The target was a bacterial stress-response A/B barrel domain-containing protein.

Target sequence: MIRHTVTFKLKHEAGTPQEQAFLAKAQALALIPGVEKFEVLKQISTKNDYDFGLSMEFVSQAEYDAYNQHPEHVSFVENVWMVEVLSFMEIDYLVES

Starting nanobody: DVQLVESGGGLVQAGGSLRLSCAASGFTFSEYNMYWGRQAPGKGREWVSGIPPGGGFTAYASSVKGRFTISRDNAKNTLYLQMNNLKPEDTALYYCARPKGINSGNLAYWGQGTQVTVSS

Predicted structure:
Amino acid sequence: MIRHTVTFKLKHEAGTPQEQAFLAKAQALALIPGVEKFEVLKQISTKNDYDFGLSMEFVSQAEYDAYNQHPEHVSFVENVWMVEVLSFMEIDYLVES
Amino acid sequence: DVQLVESGGGLVQAGGSLRLSCAASGFTFSEYNMYWGRQAPGKGREWVSGIPPGGGFTAYASSVKGRFTISRDNAKNTLYLQMNNLKPEDTALYYCARPKGINSGNLAYWGQGTQVTVSS
């Protein structure tokens, strides 16, 4: 079991329609085959400057690889993520069952 | 028992429209992501579209984006696919699908499907 997480800061100002539109586009990743327990999260720790997070799980590396190669994910990364995200940190976990 | 029954398929000329329905029973429909898929003759199953429980967003395969619209009516336990500007390449058996669990994209239950045939 893999838990894929990413915390990020957008180029958009807080509370703008562009921020809301980004988060709505990210929600659609939940529908990609193999994605489990998808969440869009508000980052609230005072120890970093990120604003949001995505969290999801995959039952195996094969499912995670399929997600990464899925046309909807590729399109999101190329057309949305790389354009609108200022900074991010990806932290993936191996979850003991 | 999970049951998914598709209807609304048929023969249609290229450029035409069809609306598919999927009647769901045997589970709490309003709690699940729901999906449409299709299988063209001699090909594997293709993911077409997905919609979350609340219907607040949707996802589409690139080949149908802009032409197909997924929707759901949770009060009627029914999933819909509006197909506009149909092309011969859209000819396939169309089926609705439910994932294994809540907040899941792992499809586990399928209907028998409804045939869509698009003539040129």

None of these binders was made or tested; every structure and outcome was computed.

The first design changed the nanobody at two sites, T58I in CDR2 and S104N in CDR3. Thr58 had only grazed the target's Ala28 and Leu31, while Ser104 hydrogen-bonded to its Glu36. Predicted affinity fell sharply against the parent (the best design so far), and no reliable binding pose emerged. Disturbing the Glu36 bond was one possible cause.

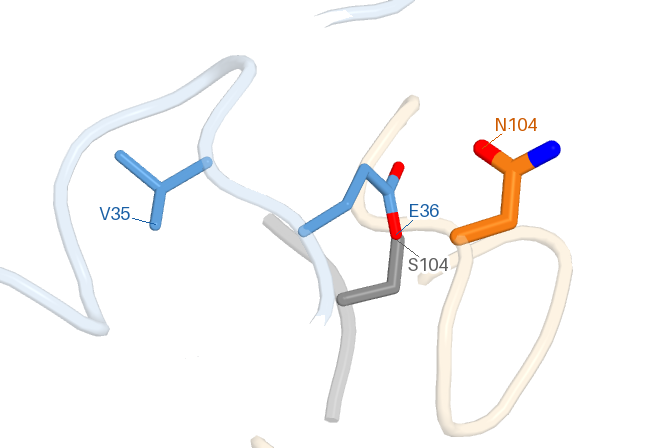
S104N overlaid on the parent's pose, with the old side chain gray, the new one orange, and target Val35 and Glu36 blue. These views use one predicted model apiece and draw its polar contacts as dashes; only those that persist from model to model count as bonds in the text.

Next came F57V and N106R. Phe57 had rested on the target's helical Gln27, Ala28 and Leu31, and Asn106 had touched its Gly34 and hydrogen-bonded to its Glu36. The pair was predicted to be neutral and was not kept. Val57 met target Ala24 and Ala28, while Arg106 lay against target Glu36 and Val59 and formed a salt bridge with Glu63. Gains and losses may have cancelled.

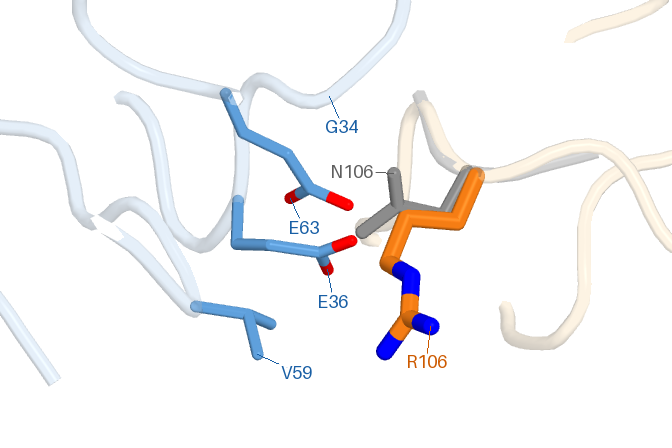
N106R with target Gly34, Glu36, Val59 and Glu63.

P52E and G105W replaced a proline that sat on target Leu31 and a glycine whose backbone bonded to that of target Gly34 and Val35. This was a far poorer predicted binder, with no dependable pose. Either charge beside a leucine or bulk against the loop could have been responsible.

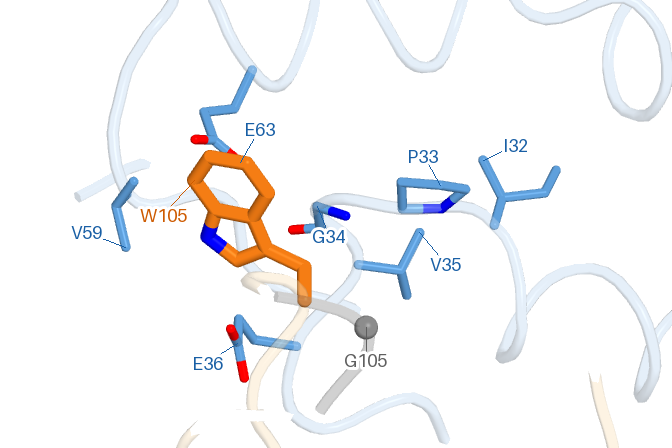
G105W on the parent's pose, near target Ile32 through Glu36.

S104T added a methyl group to the serine that bonded to target Glu36. It was predicted to be strongly deleterious, and the binder's placement became uncertain. Since threonine retains a hydroxyl, the trouble probably lay in its branched shape.

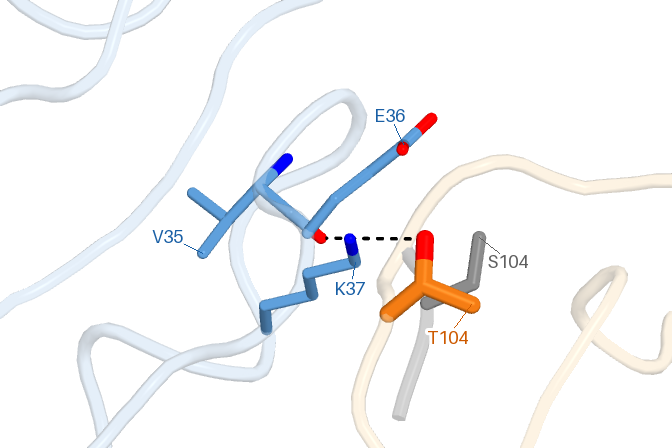
S104T beside target Val35, Glu36 and Lys37.

F57S exchanged the ring lying on target Gln27, Ala28 and Leu31 for a small polar group. Predicted affinity fell. No pose was trustworthy, but serine likely offered too little nonpolar surface to cover this helix.

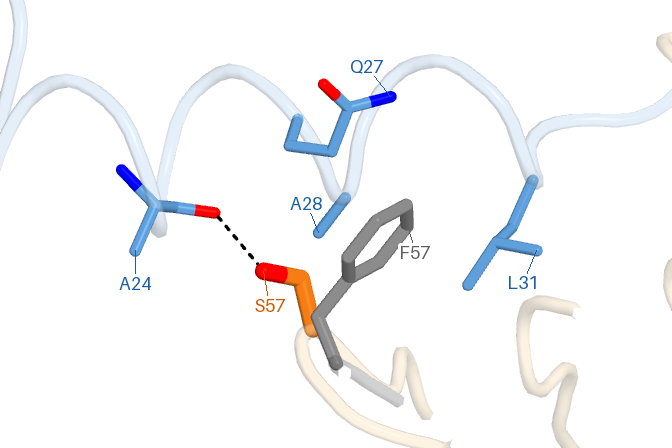
F57S with target Ala24, Gln27, Ala28 and Leu31.

With G105P, the change was to the glycine paired with the backbone of target Gly34 and Val35. The mutation was predicted to diminish binding greatly and left no credible complex. Proline lacks an amide hydrogen and restricts the backbone, either of which could have broken that pairing.

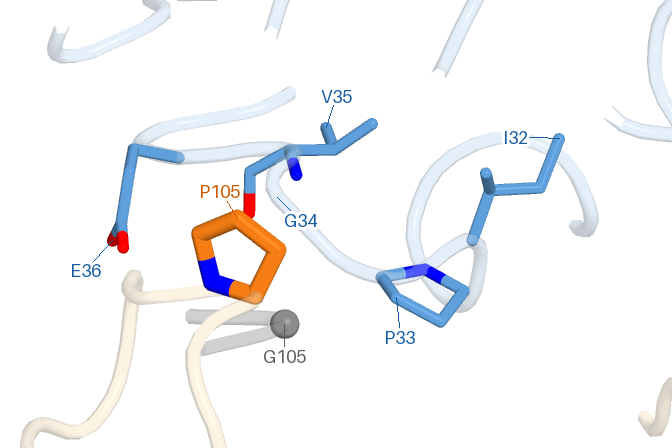
G105P on the parent's pose, beside target Ile32 through Glu36.

F57L and G105E altered both the ring on the target's helix and the glycine bonded to its Gly34 and Val35. Together they were predicted to be very harmful, and the pose was unresolved. Glutamate may have been crowded, or repelled by target Glu36 and Glu63, though its effect was not isolated.

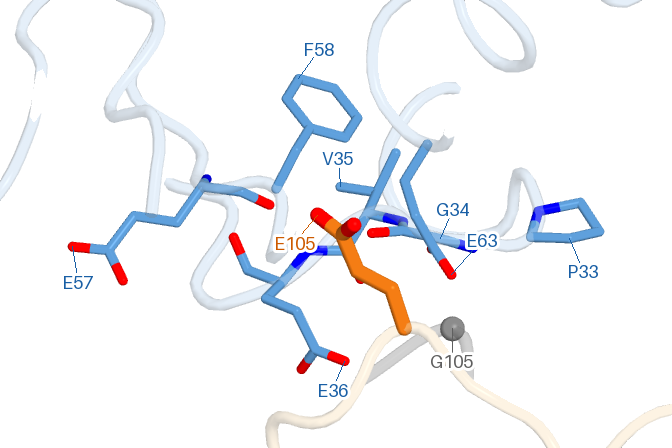
G105E on the parent's pose, near target Gly34, Val35, Glu36 and Glu63.

Another design combined Y35G in CDR1 with N103M. Tyr35 had touched target Leu31 and bonded to its backbone, while Asn103 bonded to the backbone of target Lys37 and Phe38. Predicted affinity dropped steeply, with no convincing pose. Both mutations removed hydrogen-bonding side chains, so either might have mattered.

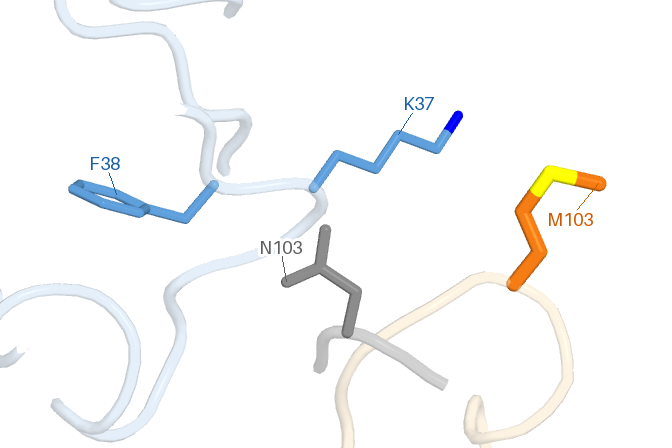
N103M on the parent's pose, with target Lys37 and Phe38.

N103L and G105S changed two residues that held the target loop's backbone, the first at Lys37 and Phe38, the second at Gly34 and Val35. The result was a much poorer predicted binder that could not be placed reliably. Leucine's inability to hydrogen-bond like asparagine was a plausible cause.

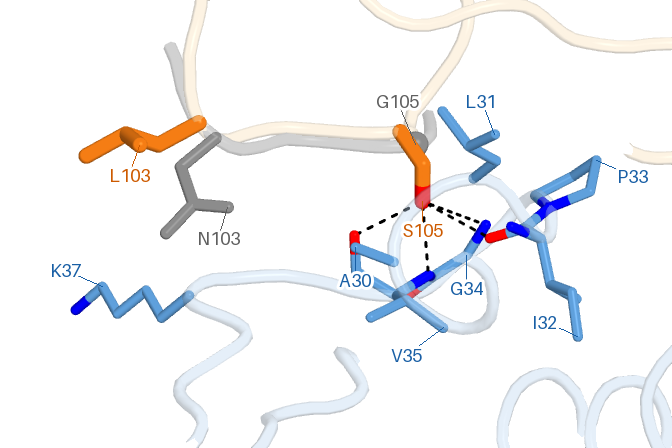
G105S and N103L near target Gly34, Val35 and Lys37.

G105S was then paired with N106R, at positions that had contacted target Gly34, Val35 and Glu36. This was predicted to be harmless but no improvement, so the parent stayed. Ser105 bonded to the backbone of target Ala30 and Val35, and Arg106 formed a salt bridge with target Glu63. Serine apparently could fit, casting more suspicion on N103L in the previous design.

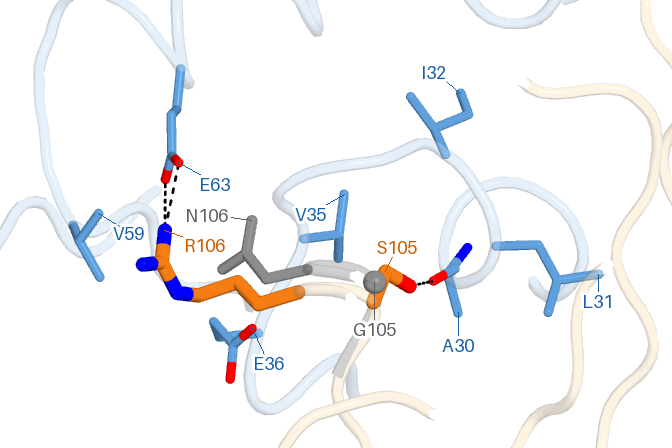
G105S and N106R with target Ala30, Val35, Glu36 and Glu63.

N33Q and F57I both faced the target's helix, where Asn33 had touched Leu31 and Phe57 had covered Gln27, Ala28 and Leu31. Predicted affinity rose, and this design became the parent. Gln33 bonded to the backbone of target Ala30, and Ile57 settled on target Ala24, Lys25 and Ala28. Elsewhere, binder Ala59 and Tyr60 engaged target Glu72, and binder Lys100 paired with target Glu36. Glutamine's longer reach, isoleucine's fit against small alanines, or both may have helped.

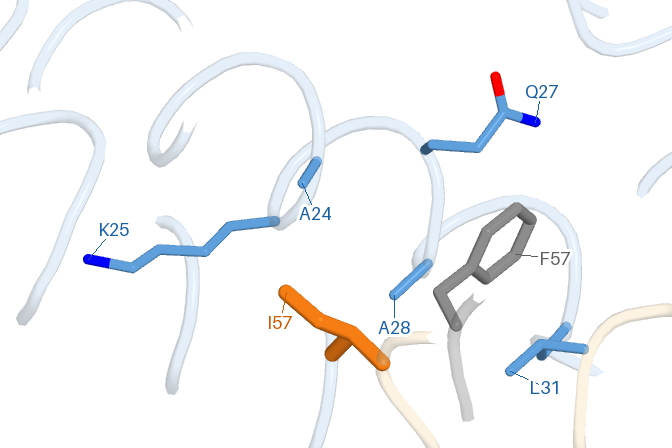
F57I with target Ala24, Lys25, Gln27, Ala28 and Leu31.

S104N and N106I replaced two residues that hydrogen-bonded to target Glu36. They were predicted to be severely deleterious, leaving the binding mode unclear. The glutamate had probably lost well-placed polar partners.

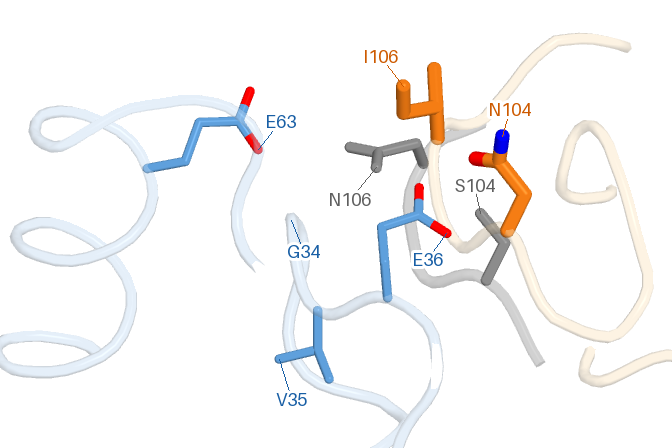
N106I and S104N on the parent's pose, near target Gly34, Val35 and Glu36.

G105Y put an aromatic ring on the glycine bonded to target Gly34 and Val35. Predicted affinity plunged, and no firm pose was found. There was likely no room for a ring where the backbones met.

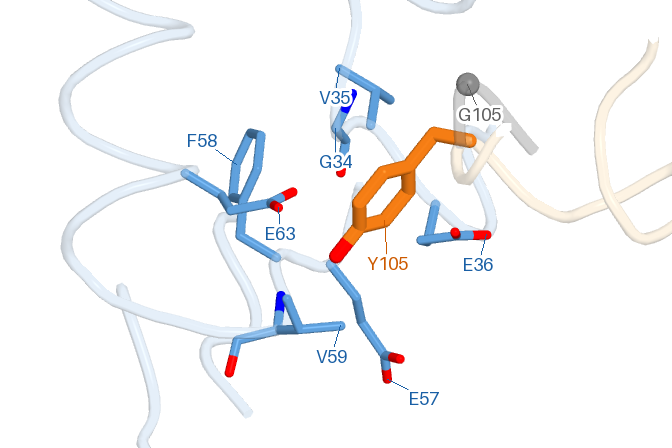
G105Y on the parent's pose, near target Gly34, Val35, Glu36 and Val59.

G105S and N106R returned, now alongside Gln33 and Ile57. In this parent, Gly105 bonded to target Gly34 and Val35, and Asn106 to target Glu36. The pair was predicted to boost binding and was carried forward. Ser105 bonded to the backbone of target Ile32, Gly34 and Val35, while Arg106 touched target Val59 and formed salt bridges with Glu36 and Glu63. Binder Lys100 lost its own bridge to Glu36. A small hydroxyl and a positive charge seemed to suit exposed backbone beside an acidic patch, though why the benefit depended on the parent was unclear.

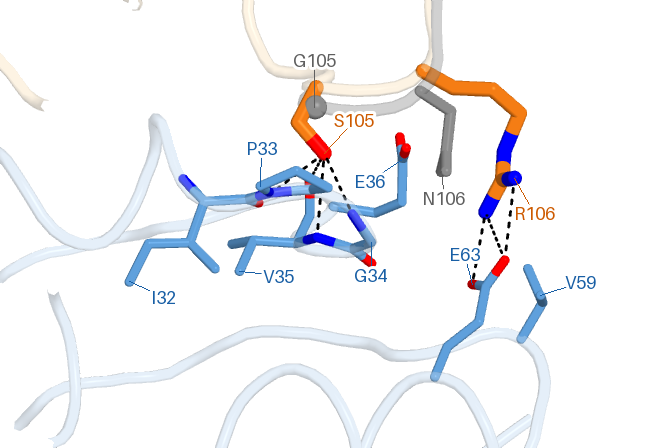
G105S and N106R with target Ile32, Gly34, Val35, Glu36 and Glu63.

I57D placed an acid where isoleucine had leaned on target Ala24, Lys25 and Ala28. It made a far poorer predicted binder, without a reliable pose. Despite the nearby lysine, burying a charge against alanines was probably costly.

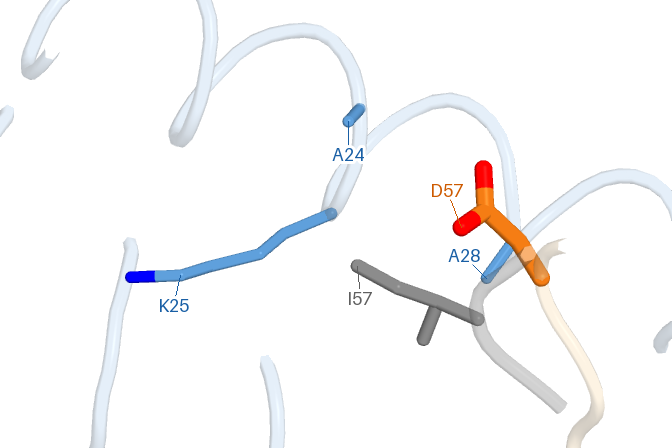
I57D with target Ala24, Lys25 and Ala28.

P52F and S105W enlarged the proline on target Leu31 and the serine bonded to target Ile32, Gly34 and Val35. The combination was predicted to be highly harmful, and no clear complex formed. Tryptophan fitted the pattern of crowding at binder position 105, so phenylalanine could not be judged separately.

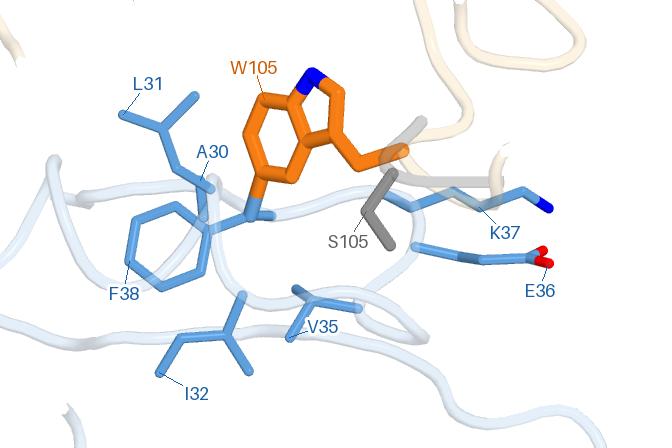
S105W among target Ala30, Leu31, Ile32, Val35 and Glu36.

P52L changed only the proline touching target Leu31. Predicted affinity rose substantially, making this the new parent. Leu52 contacted both Gln27 and Leu31 of the target. Binder Ile57 traded target Lys25 for Gln27, and binder Asn103 gained a bond to the backbone of target Phe38, although binder Tyr60 lost its bond to target Glu72. The longer nonpolar side chain probably filled space against the helix.

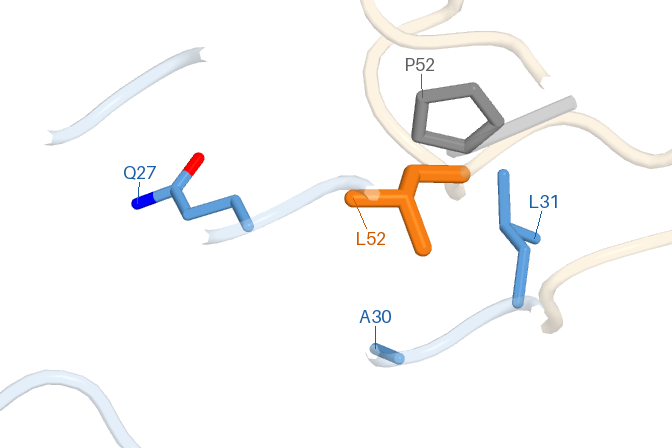
P52L with target Gln27, Ala30 and Leu31.

N103Y replaced the asparagine that nestled against target Lys37 and Phe38 and bonded to their backbone. It was predicted to diminish binding markedly. Tyr103 kept only the backbone pairing with Lys37, and binder Ser105 lost its bond to target Glu36. The ring apparently could not stand in for a compact amide.

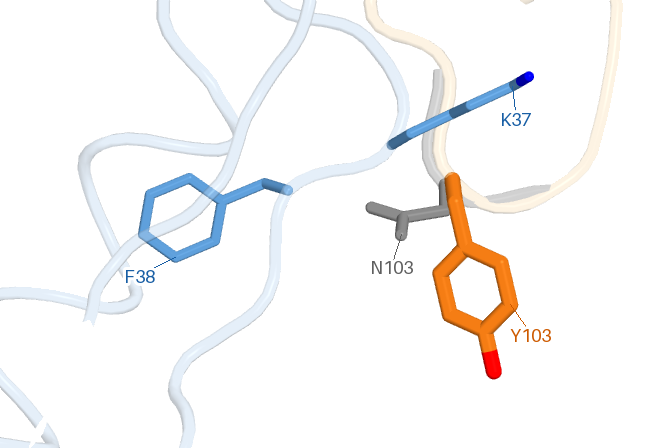
N103Y with target Lys37 and Phe38.

L52N swapped the leucine on target Gln27 and Leu31 for a polar residue of similar size. Predicted affinity fell a long way. Asn52 scarcely reached Leu31, and binder Ser105 again let go of target Glu36, suggesting that nonpolar contact here helped seat the wider interface.

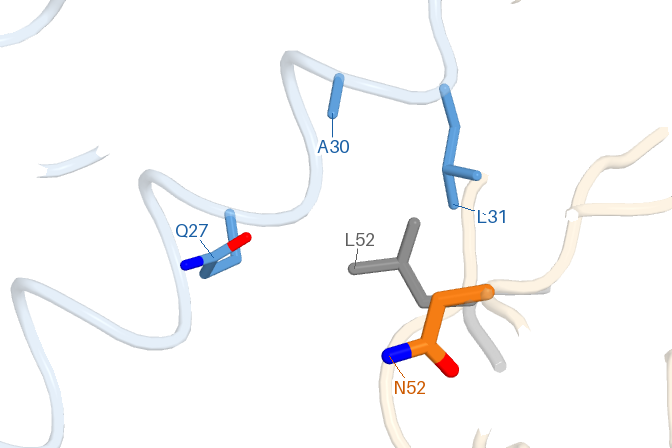
L52N with target Gln27, Ala30 and Leu31.

The best design overall carried N33Q, P52L, F57I, G105S and N106R, and was a far better predicted binder than the start, with a confidently modelled interface.

Final sequence: DVQLVESGGGLVQAGGSLRLSCAASGFTFSEYQMYWGRQAPGKGREWVSGILPGGGITAYASSVKGRFTISRDNAKNTLYLQMNNLKPEDTALYYCARPKGINSSRLAYWGQGTQVTVSS

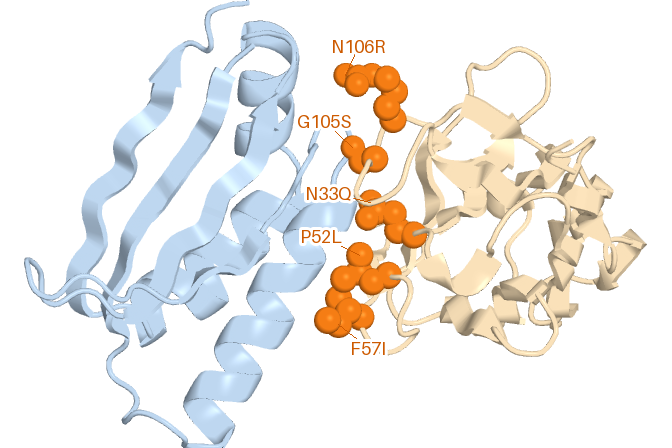
The final complex, with the target pale blue, the binder pale orange and the mutated side chains as orange spheres.

Against this target, the predictions favored aliphatic side chains on the helix spanning Ala24 to Leu31: leucine at binder position 52, the only gain traced to a single mutation, and isoleucine at 57. Binder Gln33 and Tyr35 added hydrogen bonds to that helix's backbone. From the framework, Trp47 covered target Pro33 and His70 and Lys65 paired with target Glu72, though neither was varied.

Along the target's loop from Ile32 to Phe38, the predictions favored compact hydrogen-bonding residues, namely asparagine at 103 and serine at 104 and 105, together with arginine at 106 to meet target Glu36 and Glu63. They disfavored polar or acidic residues at 52 and 57, bulk or proline at 105, and every replacement tried at 103 and 104, even one as modest as serine to threonine.